User: The target is the 5'/3'-nucleotidase SurE from Gammaproteobacteria.

Target sequence: MRILLTNDDGYHAPGLKVLEAIAATISDDVWIVAPADEQSGAGHSLTLSRPIRVRNHGDKRYAVAGTPTDAVMMALAKIMKGTPPDLILSGVNRGANLA

Starting nanobody, numbered sequentially: QVQLVESGGRLVQTGGSLRLSCAASGDTSSIDIVGWFRQAPGKEREFVAAIVLGVGFSYYADSVAGRFTISRDNAKNTVALQMNSLKPEDTAIYYCAADSDEGLDIDLDYWGQGTQVTVSS

Structure prediction before any mutation:
Amino acid sequence: MRILLTNDDGYHAPGLKVLEAIAATISDDVWIVAPADEQSGAGHSLTLSRPIRVRNHGDKRYAVAGTPTDAVMMALAKIMKGTPPDLILSGVNRGANLA
Amino acid sequence: QVQLVESGGRLVQTGGSLRLSCAASGDTSSIDIVGWFRQAPGKEREFVAAIVLGVGFSYYADSVAGRFTISRDNAKNTVALQMNSLKPEDTAIYYCAADSDEGLDIDLDYWGQGTQVTVSS
């Protein structure tokens, strides 16, 4: 089972580490794609009006320069293109299923 | 290279509905994301909606959420924007845009010429 982990609080937030530990109990195929820094106040806006950059930290871990929505978009469109997640877990707001 | 052409813009009354279409041609195999933007007179261009073509994931600006629906038609190589419950503030030129290339960055390099939507009271 392929799991995508994200959040509103950013790549370095402690809650993401907790979410990662939980996901590891049910899957060996866990990907982390989250905003590079805390953007919860602007987290529901999409910023496609300018390029969205990503930093690859290795081990299926990526930090995206943008909003939480930008991070999910980057994960689905580019990072995990052709191999989409079966499950998306968010550490703050809610999980989402792919349509 | 990719060309995008919007169509379907016209005058409608408040509360009405309208369907816009974005037709893509050329080397379309590299397109992963299609978005709709709009620009009203005297305002900056703003995001409306986007779709990830591979998985069908879509996202909307708060101002249009619940009223607009973005969708794709793979058979026609088009992306549509269904606009319901239209308001005068939806009046704008609507543009479709697509990402440009391979790699991990998202950059909307291809833009159509726009289609005018006017919502009268």

All structures and outcomes here are computed, and none is backed by experiment.

What do Asp32Ile, Gly103Asp and Leu108Ile do to the nanobody?

Reply: This mutant underperforms badly in silico, with no reliable placement on the target. Asp32 in CDR1 had formed salt bridges with target Lys78 and Lys81, which isoleucine cannot make, though either CDR3 substitution could also contribute.

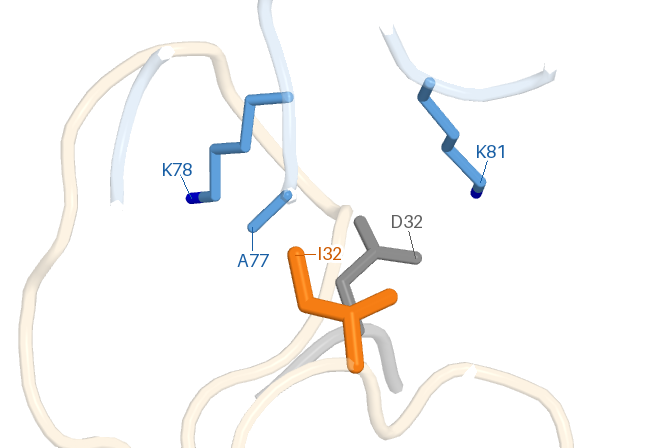
Asp32Ile near target Ala77, Lys78 and Lys81, with the old side chain gray, the new one orange and target residues blue. Each close-up shows one of several predicted models, with close polar atoms joined by dashes; the discussion ignores those that don't recur across predictions.

User: What about Asp32Glu with Asp101Glu?

Reply: The model finds binding less likely. Glu32 pairs with target Lys81 but loses Lys78, and residue 101 loses its backbone hydrogen bond to Lys78. Charge is preserved, so side-chain length probably matters.

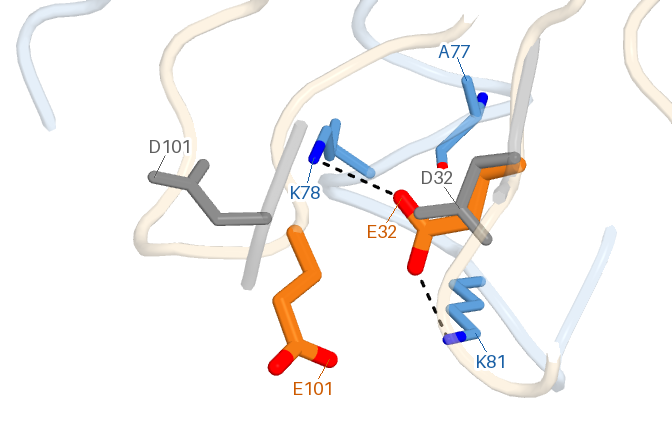
Asp32Glu and Asp101Glu near target Lys78 and Lys81.

User: And Val52Gln with Asp105Tyr?

Reply: The pair is computed to be highly unfavorable, leaving the binding mode uncertain. Val52 in CDR2 had rested against Met73, Leu76 and Ala77 on a target helix, a greasy patch that may suit glutamine poorly. Tyrosine also adds bulk where Asp105 met target Arg53.

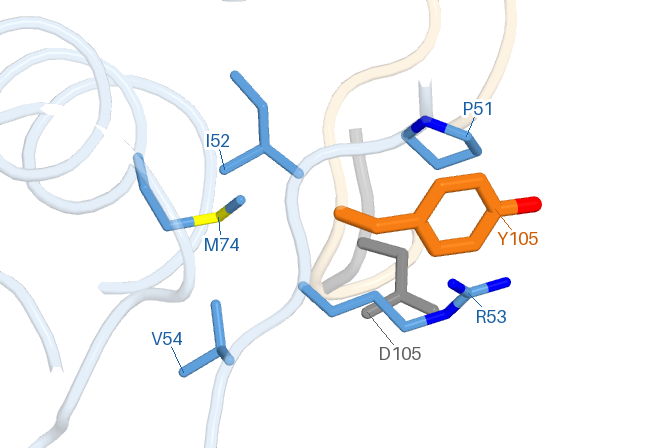
Asp105Tyr near target Pro51, Ile52 and Arg53.

User: How do Phe57Leu, Leu104Tyr and Ile106Lys fare?

Reply: They make binding far less likely, by the model, and no dependable complex emerges. All three positions had made hydrophobic contacts. Lys106 is a plausible culprit, bringing positive charge to where isoleucine lay among target Ile52, Met73, Met74 and Lys78.

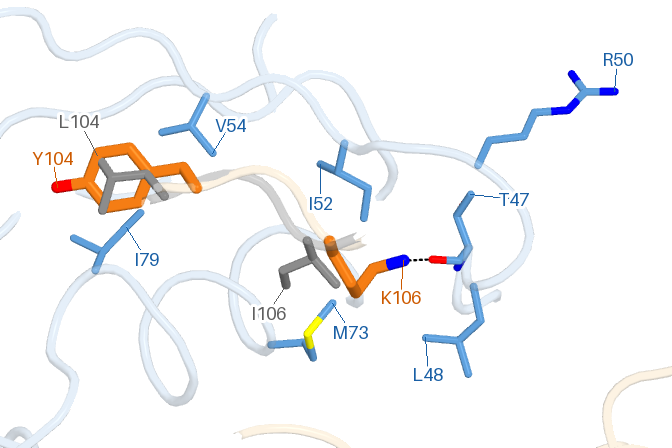
Ile106Lys and Leu104Tyr near target Ile52, Val54, Met73 and Ile79.

User: What happens with Val55Glu, Asp105Glu and Leu108Ala?

Reply: In silico, the mutant underperforms severely and cannot be placed with confidence. Glutamate puts charge where Val55 touched target Leu76 and Pro84, while alanine shortens the side chain that reached target Leu48. Either could cost hydrophobic contact.

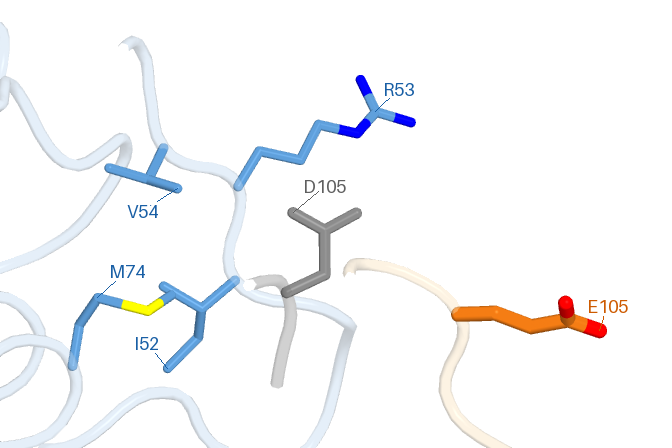
Asp105Glu laid onto the earlier design's pose, near target Ile52 and Arg53.

User: Suppose we combine Tyr59Phe, Asp99Ser and Leu104Phe?

Reply: That is computed to be unfavorable. Ser99 gives up the salt bridge to target Lys78, and binder Asp32 loses target Lys81. Phe59 loses the hydrogen bond to target His44, while Phe104 keeps leucine's partners. New polar contacts from binder residues 62, 100 and 101 apparently fail to compensate.

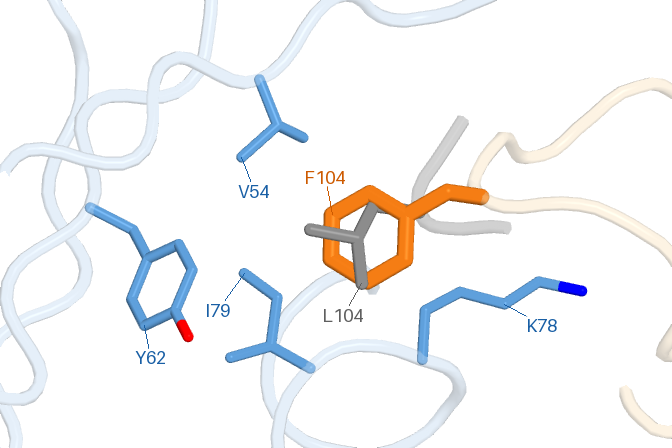
Leu104Phe near target Val54, Lys78 and Ile79.

User: What of Val55Ile, Leu104Pro and Leu108Phe?

Reply: Predicted binding becomes much less likely, with no settled orientation. Leu104 had nestled against target Val54, Lys78 and Ile79. Proline could distort this stretch of CDR3, but its effect is not isolated.

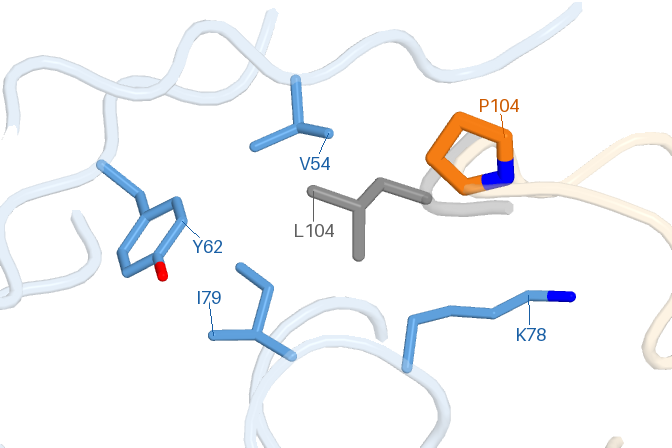
Leu104Pro near target Val54, Lys78 and Ile79.

User: And Asp32Ser, Val55Arg and Phe57Leu?

Reply: The mutant underperforms in silico. Ser32 trades its salt bridges for hydrogen bonds to target Ala77 and Lys81. Arg55 loses target Leu76 and Leu57 loses target Val72, suggesting that CDR2 covers the helix less well.

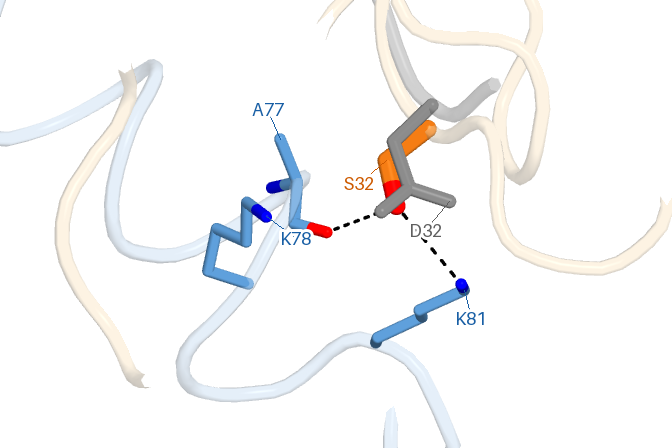
Asp32Ser near target Ala77, Lys78 and Lys81.

User: How about Ile33Leu with Leu108Phe?

Reply: The computed effect is strongly unfavorable, and no trustworthy pose results. Ile33 had touched target Met73 and Ala77, and Leu108 target Leu48. Both positions stay hydrophobic, so shape may be responsible, but the contacts do not explain it.

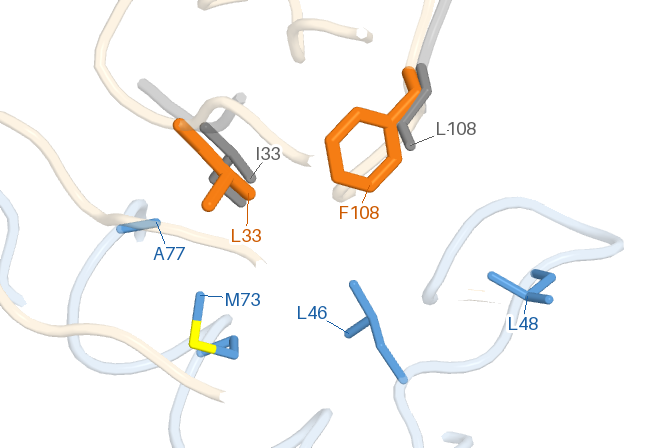
Ile33Leu and Leu108Phe near target Leu46, Leu48, Met73 and Ala77.

User: What does Ile33Val with Tyr59Phe give?

Reply: It outperforms the start in silico and becomes the best design so far. Val33 keeps target Met73 but releases Ala77. Phe59 leaves target His44 and Leu46, retains Thr69 and gains Val72 and Met73, nonpolar partners that may suit a ring without a hydroxyl. Tyr59Phe also appeared in an unfavorable mutant, so its own contribution is uncertain.

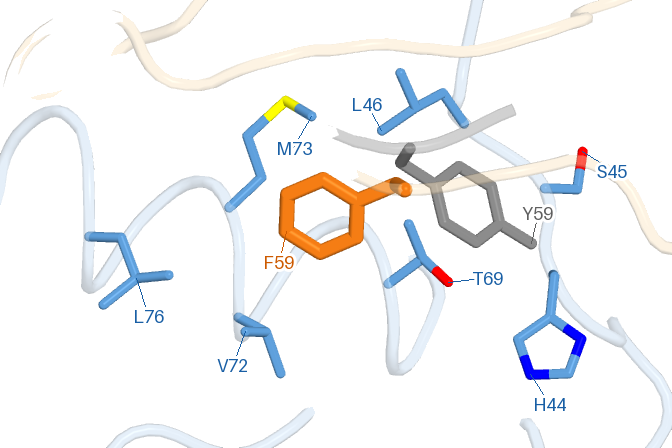
Tyr59Phe near target His44, Thr69, Val72 and Met73.

User: From there, what do Ala50Ile, Phe59Thr and Asp105Val do?

Reply: Binding is more likely, by the model, and all three carry forward. Ile50 in CDR2 presses against target Leu46 and Met73, which alanine only grazed. Thr59 and Val105 make just light contact, while binder Phe57 regains target Val72. Isoleucine plausibly fills a hydrophobic gap, making the ring at 59 dispensable.

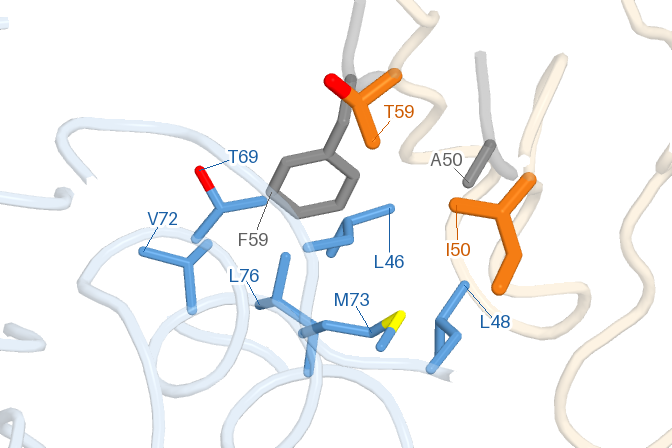
Phe59Thr and Ala50Ile near target Leu46, Thr69 and Met73.

User: What about Phe57Trp with Asp107Asn?

Reply: These are computed to be favorable, giving a new best design so far. Trp57 adds target Thr69 and Met73 to phenylalanine's partners, Val72 and Leu76. Asn107 touches target Pro51 as aspartate did. Broader coverage of the helix is a likely reason, although removing a charge may also help.

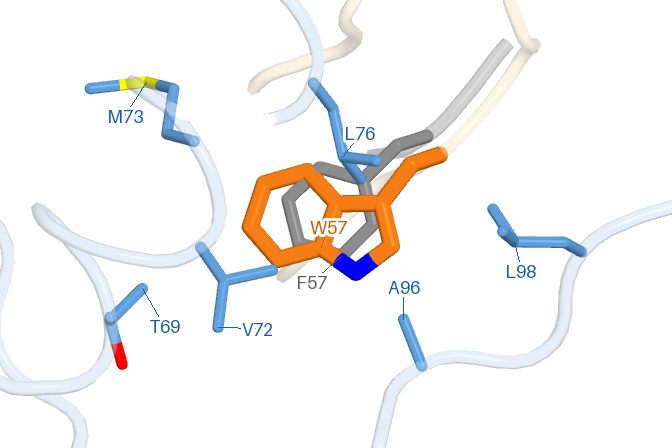
Phe57Trp near target Thr69, Val72, Met73 and Leu76.

User: And Leu104Trp with Asn107Met?

Reply: This mutant underperforms the best design so far in silico. Trp104 gains target Tyr62 and Met107 keeps target Pro51, but binder Ile106 loses its backbone hydrogen bond and side-chain contact with target Ile52. The extra bulk may displace CDR3.

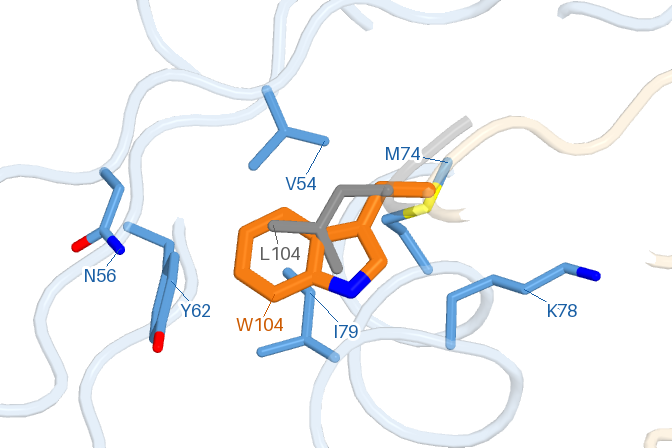
Leu104Trp near target Val54, Tyr62, Lys78 and Ile79.

User: How does Val52Thr with Asp99Tyr fare?

Reply: By the model, it is far less likely to bind. Thr52 only brushes target Leu76 and Ala77, where valine sat snugly. Tyr99 exchanges the salt bridge with target Lys78 for contact with Leu46 and Met73. Binder Asp101 and Leu104 lose Lys78 too, suggesting a wider shift of CDR3.

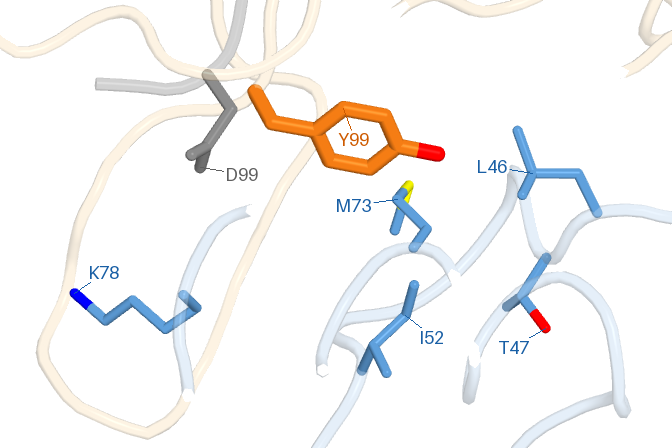
Asp99Tyr near target Leu46, Met73 and Lys78.

User: What happens with Thr59Pro and Asp99Gly?

Reply: They are computed to be very unfavorable, with no credible docking. Glycine removes the charge that paired with target Lys78. Thr59 had little target contact, but proline there could disrupt the nanobody's own strand.

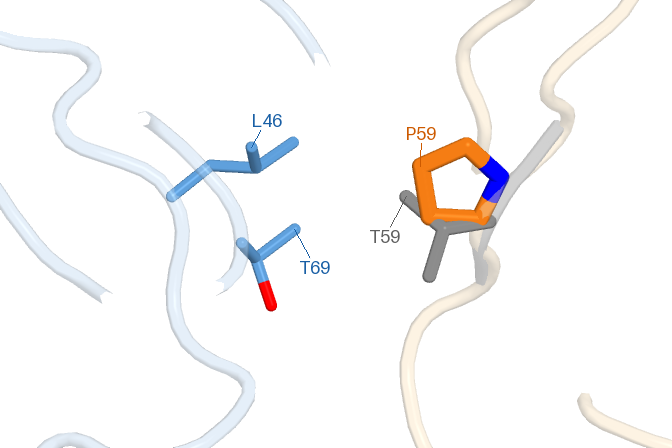
Thr59Pro laid onto the earlier design's pose, near target Leu46 and Thr69.

User: And Val33Trp with Val52Tyr?

Reply: The mutant underperforms by a wide margin in silico, and its position on the target is unresolved. The two valines had fitted against target Met73, Leu76 and Ala77, where there is probably too little room for two large rings.

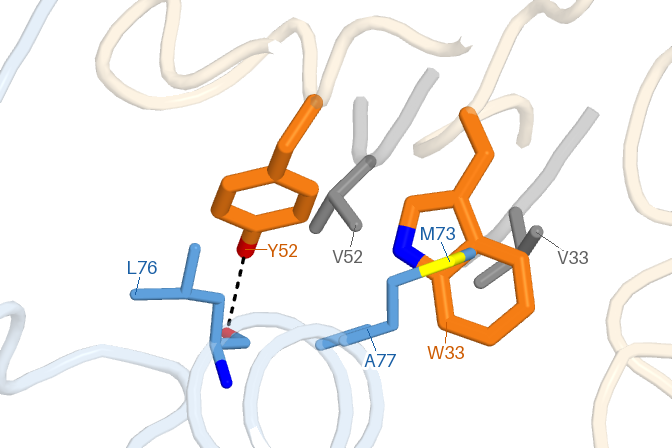
Val52Tyr and Val33Trp near target Met73, Leu76 and Ala77.

User: What do Leu104Met, Ile106Val and Asn107Gly do?

Reply: They make binding less likely, by the model. Met104 keeps leucine's partners. The shorter Val106 retains the backbone hydrogen bond to target Ile52 but no longer nestles against it, and Gly107 hardly reaches target Pro51. CDR3 seems to fit this target loop more loosely.

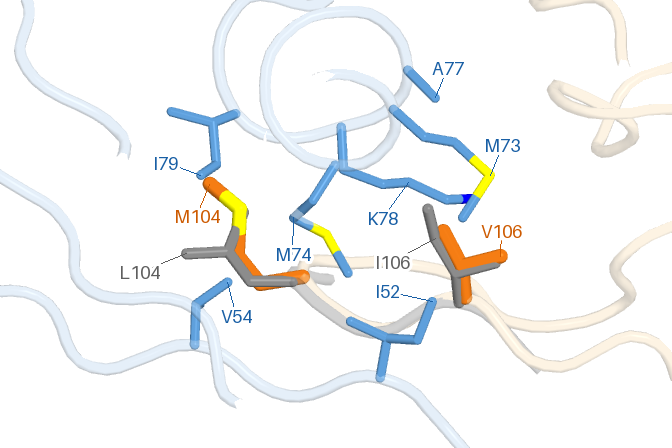
Ile106Val and Leu104Met near target Ile52, Val54, Met74 and Ile79.

User: How about Ser100Ala, Asp101Ser and Leu108Phe?

Reply: This combination outperforms the best design so far in silico and replaces it. Residue 100 still lacks a lasting target contact, and Ser101 preserves the backbone hydrogen bond to target Lys78. Leu108 had drifted from the target, whereas Phe108 reaches Leu46. In the framework, Phe37, Asp62 and Trp111 gain target Leu46, His44 and Leu48 respectively. Wider coverage of this loop may explain the result, though Leu108Phe also featured in two strongly unfavorable mutants, so context probably matters.

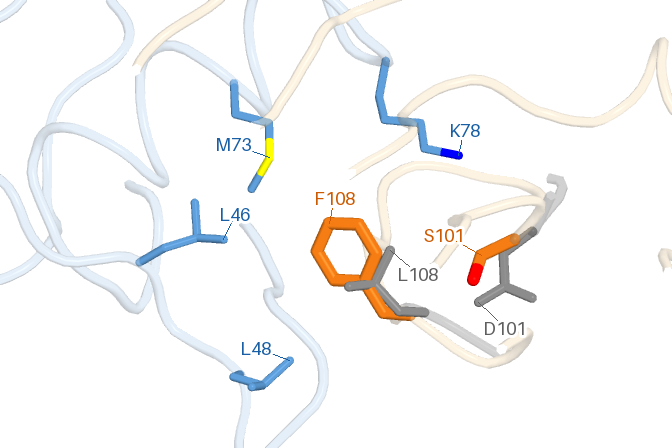
Leu108Phe and Asp101Ser near target Leu46, Leu48 and Lys78.

User: And Val52Glu with Leu104Ile?

Reply: The pair is computed to be unfavorable. Glu52 still touches target Leu76 and Ala77, but brings charge to a nonpolar surface. Ile104 swaps target Lys78 for Met74, and binder Val55 and Trp111 lose target Leu76 and Leu48 respectively.

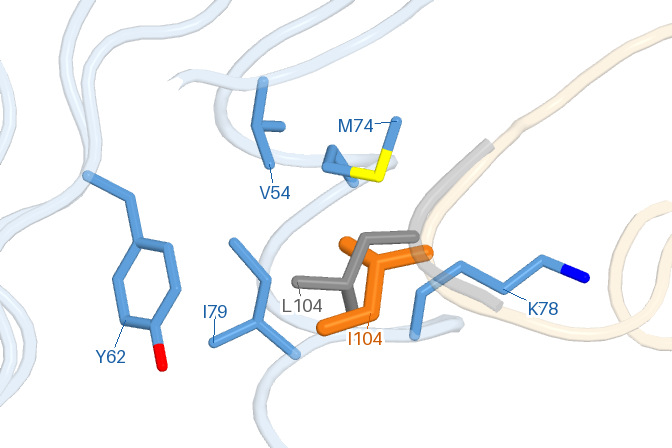
Leu104Ile near target Val54, Met74, Lys78 and Ile79.

User: Which design is best overall?

Reply: It is the one carrying Ile33Val, Ala50Ile, Phe57Trp, Tyr59Thr, Ser100Ala, Asp101Ser, Asp105Val, Asp107Asn and Leu108Phe. It far outperforms the start in silico, with a confidently predicted interface.

Its sequence: QVQLVESGGRLVQTGGSLRLSCAASGDTSSIDVVGWFRQAPGKEREFVAIIVLGVGWSTYADSVAGRFTISRDNAKNTVALQMNSLKPEDTAIYYCAADASEGLVINFDYWGQGTQVTVSS

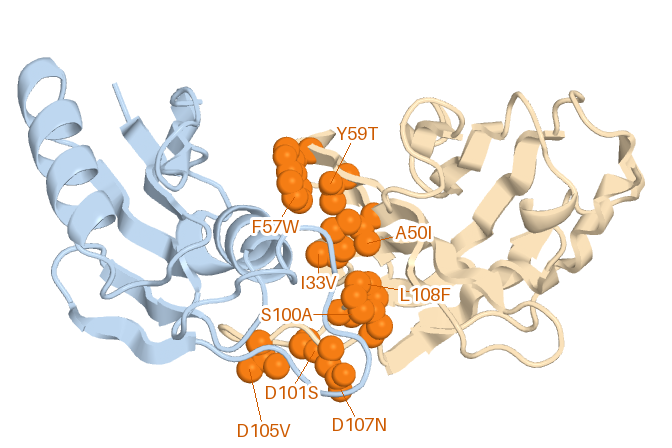
The final complex, with the target pale blue, the binder pale orange and side chains that differ from the start as orange spheres.

User: What does this target want from a binder?

Reply: The predictions favor hydrophobic coverage of the target helix around Val72, Met73, Leu76 and Ala77: compact valines at binder positions 33, 52 and 55, isoleucine at 50 and tryptophan at 57. For target Lys78 and Lys81, they favor aspartate at 32, with another at 99 pairing with Lys78.

In CDR3, they favor Leu104 against target Val54 and Ile79, and Ile106 with its backbone bonded to target Ile52. Binder Phe37, Phe47, Phe108 and Trp111 cover the target loop at Leu46 and Leu48.

The predictions disfavor mutants that replace Asp32 or Asp99, put polar or bulky side chains at 52, add charge at 55 or 106, swap out Leu104, or introduce proline at 59. Every substitution came with others, so these preferences remain inferences.